# Fitting a minibinder to the aromatic and acidic surface of YvoA

A surface that mixes tyrosines and aliphatic side chains with clustered glutamates poses an awkward chemical problem. Covering nonpolar groups is favorable, but covering carboxylates strips them of water at a cost. The site considered here, on the HTH-type transcriptional repressor YvoA, was such a surface, and its partner was a helical minibinder of 89 residues. All structures and binding outcomes below were computational predictions, and none was measured.

Target sequence: MIEASKINRNLKVPYYYQLYESIIENIENNILVEGDKLAAEMELCEQYGVSRITVRQALKELELNGFIVRERGRGTFVRRKIETHSLQKVSSIVDELRREGIKTENKILVNKAVIPEERVKKILNLNSGEQILFVKRLIFAYGGPLYITKAYLPYRITGKISTRVLRENSFTNIITDIPALKLIHSKRILEPAVPDAEILELLCLRGSAKKVIHYLQTIWTARYAQETVTLYFEEYFNPTKGKFVFEKNYE

Starting binder: MKELIEALMKLRYISFRLAKQSEDEEERELGREIYRAAKEYMRSMGEDPEARDRILELLSRLERLTGGRYALYINRIRELLAKIEEKNR

Predicted structure:
């Protein structure tokens, strides 16, 4: 049950924004708490004295900005906080190293919008002509280059991300801060690889007898508003400098 | 108008996350400051340069305090404020 703020018909601010703000105020003031079901569209029309188009637009914006979620066949709800267990399943190697107190440094080699090759387009399920943000990042730890990340991110989801942000943050942190994005599933495939000469050189393995490295593919599946979207990563690891740790709580 | 409303919505998201959900008092206070500055900017319909400049300063503080947690929104808000300033001329 909400306390409906009056729509001020004398303000130049659109009615849907006033409704948007009123609902956020109810959440902020604990009148609507996480998981509560919002009133139906017709009830909101009556409570606020506005058209159905106005209500529908306000609800669309609330969902896009991460305040509510629609559950098909069940209604509209105040968005729940992401549980610790689902955030722990969305961890990055950089975050794990930092948690262990290991100093890391990131070098951004590529940060640009591109039209992806067909392989990546299929993995991300992109429309024709849709761009990605392509990032290539070299991570240093243990006194040298440890691994390279190639990130393939749908541009409509991420837009441009500054090189400074990419240098200073894990992709997990960047992605989990996108307000309309809810991570649903991750798939990680770890296998041996024999990479091209560029990768071996960046990892300081040129001239080494050890040409087989660890290769990790990560596919994140997420809900973005009412859509399912995919984020994709390829990582190449120097096998002599680190290890992968997998950990699960049974509760 | 579209640019103004988009900027306000993104500022509201940031201020809500900080003031309501952060466990860090400095972040909570920054969130309240952002909320107040955004409301002043809204009242002028985006024409108050002092409110704009304060929002920009608060976003810089936010970057220093939170790193990249809000980077996508900070960058977009800056872009939107610049577009609004162009139209005010």
């Amino acid at each position: 049950m909400i306390e409906a703020s009056k729509i001020n018909r004398n303000l130049k601010v659109p009615y849907y924004y006033q409704l948007y703000e009123s609902i956020i105020e109810n959440i902020e003031n604990n009148i609507l708490v996480e998981g509560d079901k919002l009133a139906a569209e017709m009830e909101l029309c009556e409570q606020y004295g506005v058209s159905r188009i106005t209500v529908r637009q306000a609800l669309k914006e609330l969902e896009l900005n991460g305040f509510i979620v629609r559950e098909r066949g069940r209604g509209t709800f105040v968005r729940r906080k992401i549980e610790t267990h689902s955030l722990q399943k969305v961890s990055s190697i950089v975050d794990e190293l930092r948690r262990e107190g290991i100093k890391t440094e990131n070098k951004i080699l590529v940060n640009k919008a591109v039209i992806p090759e067909e392989r990546v387009k299929k993995i991300l399920n992109l429309n024709s002509g849709e761009q990605i943000l392509f990032v290539k990042r070299l991570i240093f730890a243990y006194g040298g280059p440890l691994y390279i990340t190639k990130a393939y991110l749908p541009y409509r989801i991420t837009g441009k991300i500054s090189t400074r942000v990419l240098r200073e943050n894990s992709f997990t942190n960047i992605i989990t801060d996108i307000p309309a994005l809810k991570l649903i599933h991750s798939k990680r495939i770890l296998e041996p690889a024999v990479p091209d000469a560029e990768i071996l050189e960046l990892l300081c393995l040129r001239g080494s007898a050890k040409k087989v490295i660890h290769y990790l593919q990560t596919i994140w599946t997420a809900r973005y508003a009412q859509e399912t979207v995919t984020l994709y990563f390829e990582e190449y690891f120097n096998p002599t400098k680190g290890k992968f740790v997998f950990e699960k709580n049974y509760e | 108008m579209k640019e103004l409303i988009e900027a306000l919505m993104k500022l509201r998201y940031i201020s809500f996350r900080l003031a309501k959900q952060s466990e860090d008092e400095e972040e909570r206070e920054l969130g309240r400051e952002i909320y107040r500055a955004a409301k002043e900017y809204m009242r002028s319909m985006g024409e108050d340069p002092e409110a704009r400049d304060r929002i920009l300063e608060l976003l810089s503080r936010l970057e220093r305090l939170t790193g990249g947690r809000y980077a996508l929104y900070i960058n977009r808000i800056r872009e939107l404020l610049a577009k609004i300033e162009e139209k005010n001329r």

In the starting model, the binder's first helix lay across the site, running from target P14, Y16 and Y17, past E21 and I24, to I27, E28 and F67. Its second helix reached target V13 and Y17, and its fourth approached a separate region around V165 and P179. Each candidate was made from, and compared with, the best design so far, called the working design.

## Candidate 1: L8F

Binder L8, in helix 1, rested against target Y17. Under L8F, the interface was predicted to become weaker. The variant could not be placed reliably on the target, so its contacts were unknown. A rigid phenyl ring may have been a poor fit for the space beside Y17.

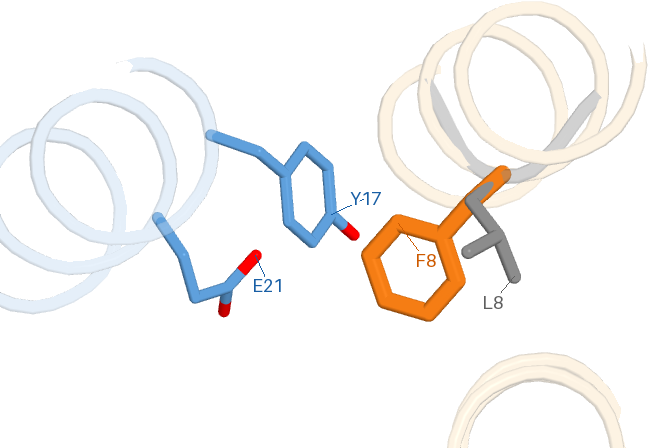
L8F is overlaid on the earlier pose near target Y17 and E21, with the old side chain gray, the new one orange and target residues blue. In every panel, a dashed line is a polar contact in that particular model; a bond that most other predictions lack is treated as absent in the text.

## Candidate 2: R12H+Y73W

Binder R12, in helix 1, lay against target E21 and I24 and formed salt bridges with E21 and E28. Binder Y73, in helix 4, hydrogen-bonded to target N65 and touched P179. The R12H+Y73W variant's affinity was estimated to be close to that of the working design, which stayed unchanged.

The histidine gave up the salt bridges but hydrogen-bonded to target E21 and still touched I24, while the tryptophan kept only P179. Elsewhere, contacts were lost near the binder's N terminus and gained farther along helix 1. These changes may have offset each other.

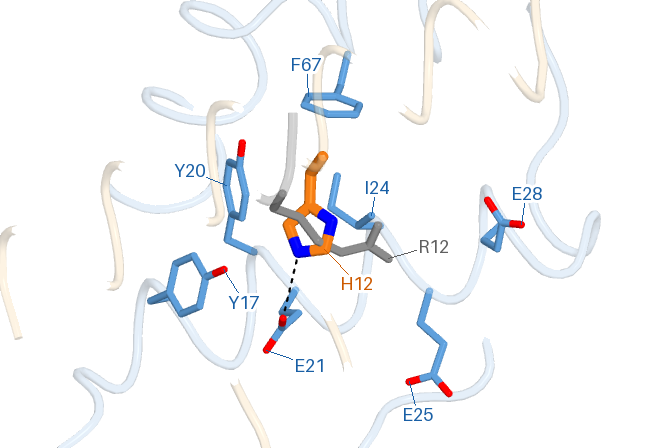
R12H is shown among target Y17, Y20, E21, I24, E25, E28 and F67.

## Candidate 3: R12V+F16Y

This pair changed the salt-bridging R12 together with binder F16, which sat one turn along against target I27, E28 and F67. Following R12V+F16Y, the modelled complex was far less stable, and no trustworthy pose emerged. Valine cannot pair with glutamates, and tyrosine brings a hydroxyl to a largely nonpolar contact. Either could have contributed.

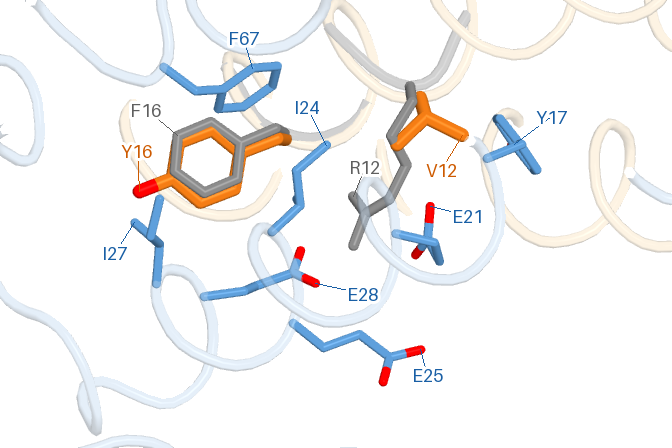
R12V and F16Y are overlaid on the earlier pose near target E21, I24, I27, E28 and F67.

## Candidate 4: Y35K

Binder Y35, in helix 2, only grazed target E21 and E25. Under Y35K, the interface was predicted to become stronger, and this candidate became the working design.

The lysine formed salt bridges with target E25 and E28, and binder R12 gained a bridge to E25. The likely reason was charge complementarity: a ring that did little gave way to a flexible cation able to reach the acidic cluster.

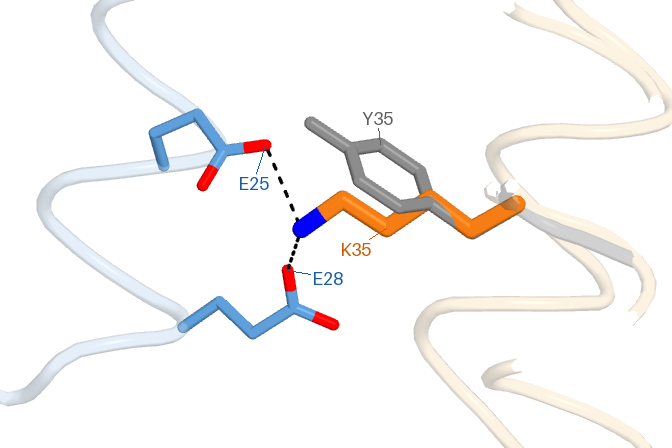
Y35K is shown with target E25 and E28, the old binder overlaid on the new pose.

## Candidate 5: F16H+G68I

Binder F16 covered target I27, E28 and F67, whereas G68, in binder helix 4, had no consistent partner in the working design. The F16H+G68I variant's affinity was estimated to be lower.

The binder shifted on the target. The histidine hydrogen-bonded to target E28 and touched F67 but no longer reached I27, and the isoleucine met N169. A smaller, polar ring probably covered the nonpolar patch less well, although the two substitutions were not separated.

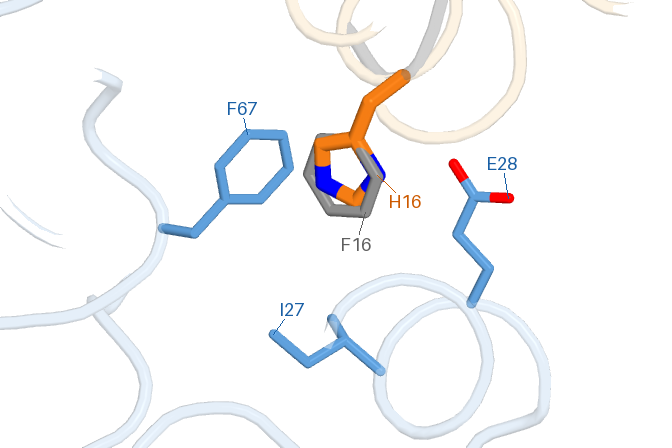
F16H is shown with target I27, E28 and F67, the old binder overlaid on the new pose.

## Candidate 6: M9W+L72V

Binder M9, in helix 1, nestled among target Y16, Y17, Y20 and E61, while binder L72, in helix 4, held no persistent contact. Following M9W+L72V, the complex was computed to be far less stable.

The tryptophan kept the same neighbors and added a backbone hydrogen bond with target Y20, and the valine touched T158 and I178. These contacts did not explain the loss. One possibility was that a bulky indole strained a space suited to flexible methionine, but L72V could not be excluded.

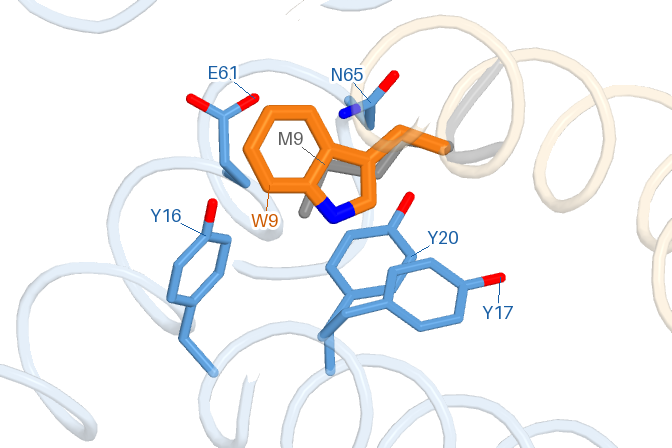
M9W is shown with target Y16, Y17, Y20, E61 and N65, the old binder overlaid on the new pose.

## Candidate 7: R12K

Binder R12 now bridged target E21, E25 and E28 while lying against I24. Under R12K, the interface was predicted to become much weaker.

The lysine still paired with target E21 and E28, but not E25. Binder K35 also lost E25, and binder M42 came away from target V13 and Y17. Charge alone was apparently insufficient: arginine's broad guanidinium group can donate hydrogen bonds over a wider span than lysine's amine, and it may have organized the surrounding network.

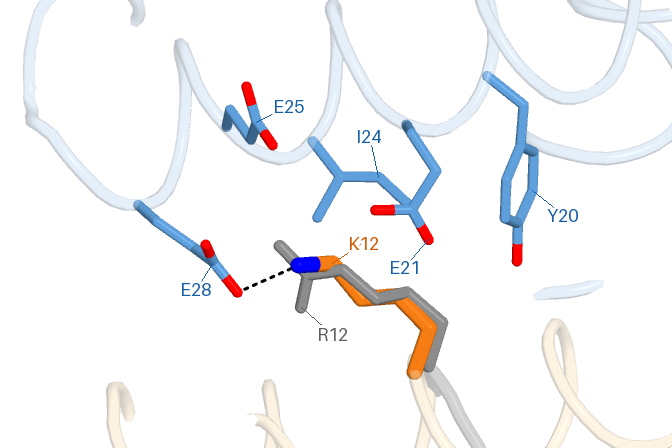
R12K is shown with target Y20, E21, I24, E25 and E28.

## Candidate 8: I5E+F16R

Binder I5, early in helix 1, sat against target P14, Y16 and Y17, and binder F16 against I27, E28 and F67. The I5E+F16R variant's affinity was estimated to be far below that of the working design. No dependable arrangement of the complex was found. Placing charges at both ends of the helix's nonpolar face probably sacrificed packing and added a desolvation cost.

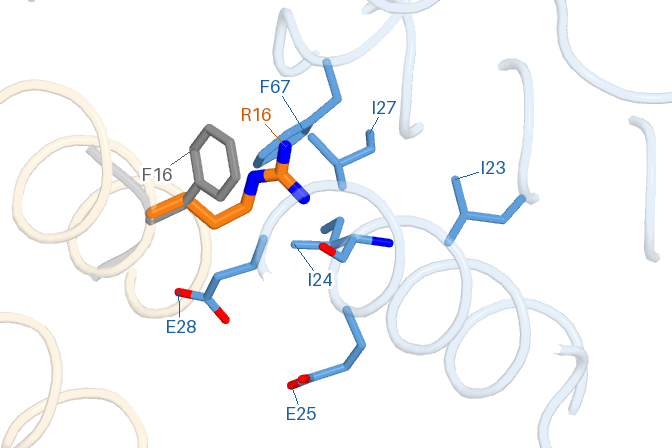
F16R is overlaid on the earlier pose near target I24, I27, E28 and F67.

## Candidate 9: R12M

R12M put a long, neutral side chain where binder R12 had engaged target E21, I24, E25 and E28. Following this substitution, the modelled complex was much less stable.

The methionine touched only target I24, binder K35 lost its bridge to E25, and the pose moved. New polar contacts with target K160, R164 and D177 did not compensate. Nonpolar length seemed unable to replace arginine's polar head. Histidine had been tolerated here, but it could hydrogen-bond, and it was tested alongside Y73W before binder K35 was present.

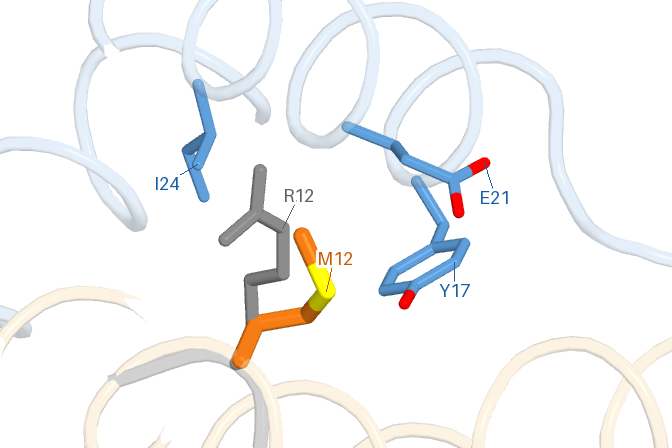
R12M is shown with target Y17, E21 and I24, the old binder overlaid on the new pose.

## Candidate 10: A71L

Binder A71, in helix 4, had no lasting contact in the working design. Under A71L, the interface was predicted to become neither stronger nor weaker, and alanine was retained. The pose shifted, the leucine merely brushed target N169, and binder K20 stopped packing against E28. The added bulk apparently found little to cover.

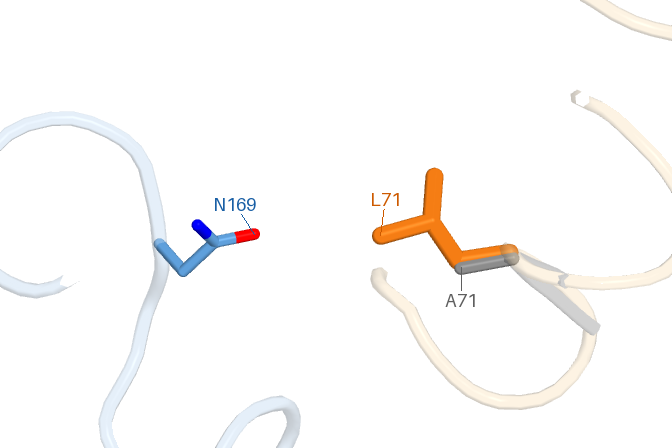
A71L is shown with target N169, the old binder overlaid on the new pose.

## Candidate 11: A19I+Y73Q

Binder A19, in helix 1, scarcely reached target E28, and binder Y73 by now only skimmed N65. The A19I+Y73Q variant's affinity was estimated to be higher than that of the working design, so both substitutions were carried forward with Y35K.

The isoleucine packed against target E28, while the glutamine hydrogen-bonded to the backbone of D177 and touched P179. Glutamate has methylene groups that a nonpolar neighbor can cover, and an amide suits exposed backbone. Either change, or both, could have produced the gain.

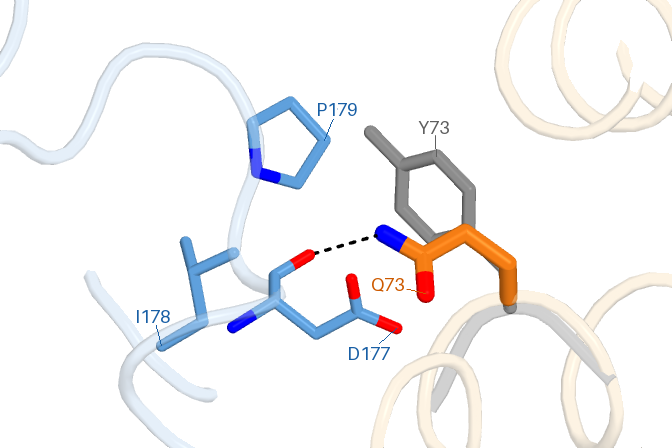
Y73Q is shown with target D177, I178 and P179, the old binder overlaid on the new pose.

## Candidate 12: I5E+A71H

In the new working design, binder I5 still lay on target P14, Y16 and Y17, and binder A71 touched V165. Following I5E+A71H, the complex was computed to be less stable.

The glutamate hydrogen-bonded to target Y16 and stayed against it, but lost P14 and Y17. The histidine found no regular partner, and helix 4 also lost contacts with target N169 and I161. Poorer nonpolar packing at binder position 5 would fit candidate 8 too, though I5E was never tested alone.

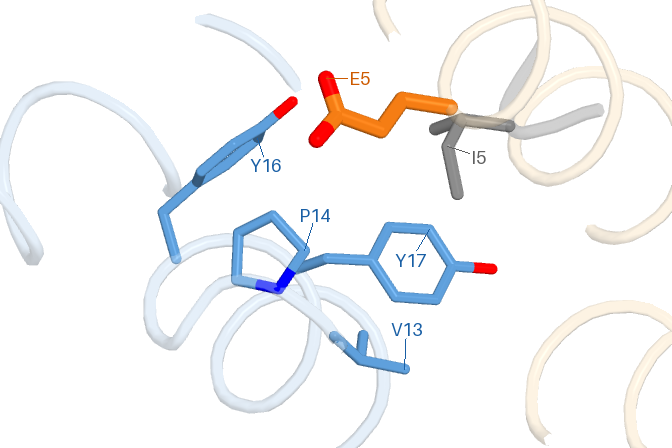
I5E is shown with target V13, P14, Y16 and Y17.

## Candidate 13: I19R

Binder I19 rested against target E28. Under I19R, the interface was predicted to become weaker.

The arginine did form a salt bridge with target E28. However, binder R12 and K35 both lost their bridges to E25, and binder K20 traded its hydrogen bond to N30 for one to the E28 backbone. Another cation at an already paired glutamate probably disturbed more than it added.

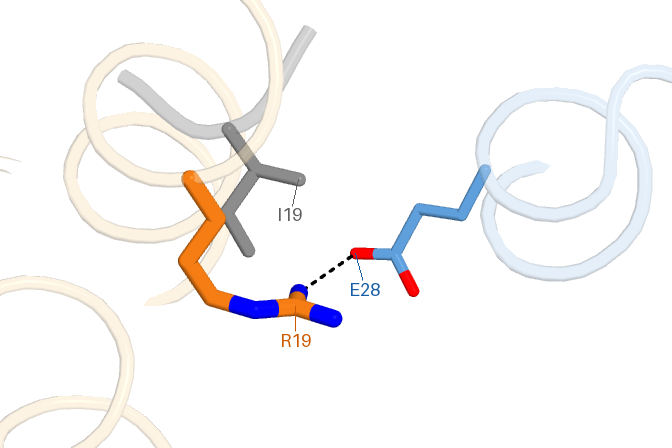
I19R is shown beside target E28.

## Candidate 14: F16K

This time binder F16, the ring against target I27, E28 and F67, was changed alone. The F16K variant's affinity was estimated to be far lower than that of the working design, and its placement was too uncertain to assign contacts. Despite the nearby glutamate, this position seemed to need a nonpolar ring, in keeping with the earlier paired substitutions.

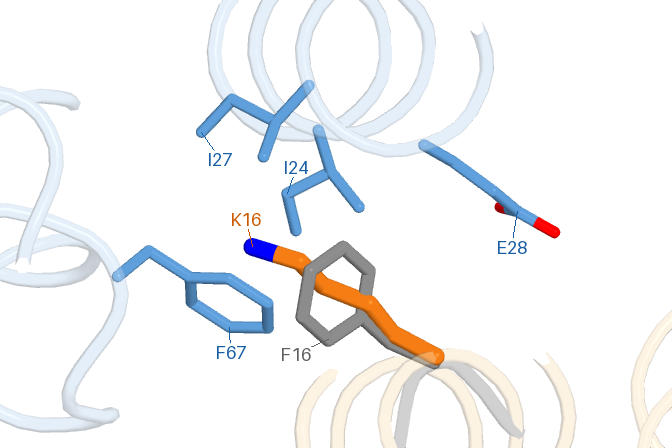
F16K is overlaid on the earlier pose near target I24, I27, E28 and F67.

## Candidate 15: Y70F

Binder Y70, in helix 4, made only glancing contact with target D177. Following Y70F, the modelled complex was more stable, and the substitution joined the working design. The phenylalanine had no consistent target partner, so contacts did not account for the gain. Removing the hydroxyl may have helped the binder's own packing.

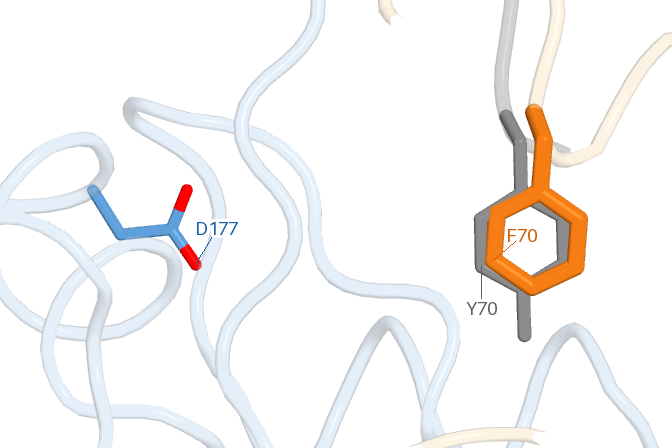
Y70F is shown near target D177.

## Candidate 16: L8M

Binder L8 still leaned on target Y17. Under L8M, the predicted interface was about as strong as before, and leucine stayed. The methionine kept the Y17 contact, although binder M9 lost target Y16. A flexible chain of similar size apparently fitted where phenylalanine had not.

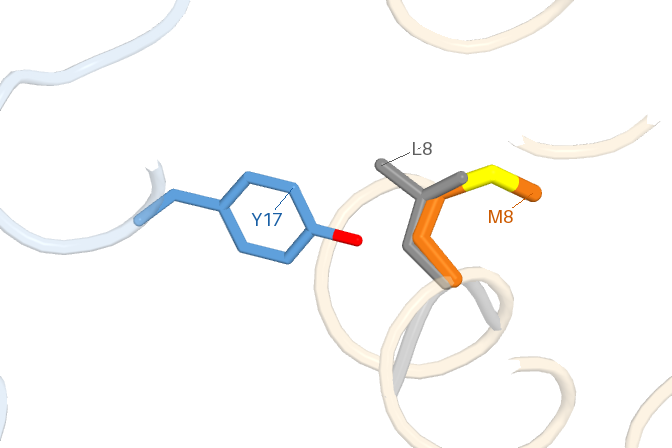
L8M is shown with target Y17, the old binder overlaid on the new pose.

## Candidate 17: Q21D

Binder Q21, late in helix 1, lay just within reach of target K81. The Q21D variant's affinity was estimated to be close to that of the working design, and it was not adopted. The aspartate remained at the fringe of K81 without a salt bridge. Opposite charges at an exposed rim probably gained little over their interactions with water.

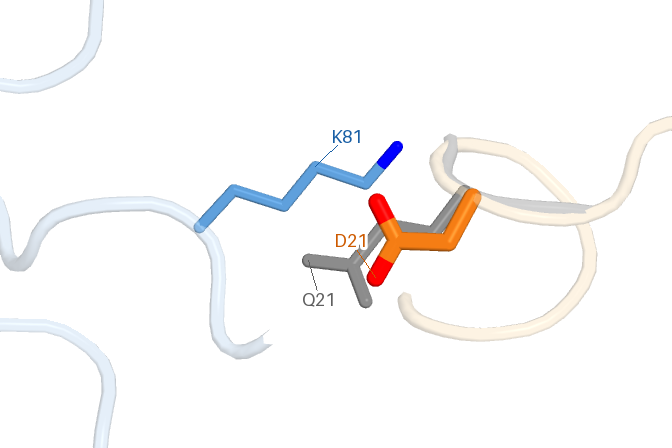
Q21D is shown with target K81, the old binder overlaid on the new pose.

## Candidate 18: M42W

Binder M42, in helix 2, packed against target V13 and Y17. Following M42W, the complex was predicted to be less stable.

The tryptophan kept those neighbors and also reached target L11. Binder M9 lost target Y16, but that had happened without penalty in candidate 16, so the contacts offered no clear cause. The large ring may simply have fitted less comfortably.

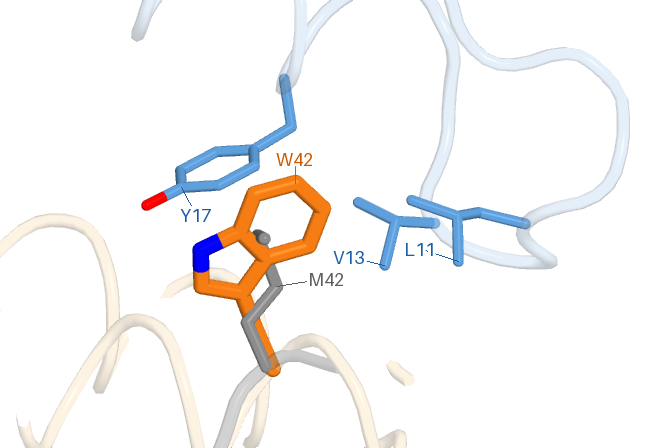
M42W is shown with target L11, V13 and Y17, the old binder overlaid on the new pose.

## The final design

The best design was candidate 15, which carried A19I+Y35K+Y70F+Y73Q. It was predicted to bind far better than the start, and its interface was modelled with confidence.

Final sequence: MKELIEALMKLRYISFRLIKQSEDEEERELGREIKRAAKEYMRSMGEDPEARDRILELLSRLERLTGGRFALQINRIRELLAKIEEKNR

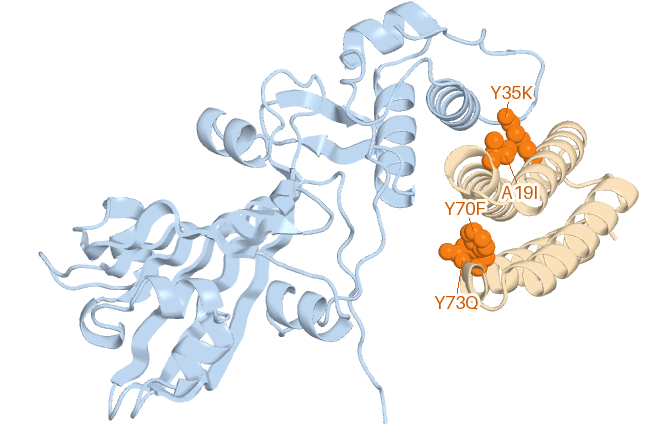
The final complex is shown with the target pale blue, the binder pale orange and the side chains that differ from the start as orange spheres.

## What this target wants from a binder

The predictions favored a helix with nonpolar contacts on either side of a cationic center. At one end, binder I5, L8 and M9, supported by M42, covered the target surface around P14, Y16 and Y17. Medium-sized aliphatic or methionine side chains suited this patch. At the other end, binder position 16 favored phenylalanine against target I27 and F67. Between them, binder R12 and K35 engaged the target's E21, E25 and E28 cluster, with arginine strongly preferred to lysine or methionine at position 12.

Binder I19 and Q73 were favored as a pair, and F70 for reasons that remained unclear. Helix 4 contacts came and went between models and were absent from the final interface, making them a weak basis for design.

The predictions argued against larger aromatic rings at binder positions 8 and 42, a charge at 16, and an extra cation at 19. Less certainly, because they were tested only in pairs, they also disfavored tryptophan at 9 and glutamate at 5.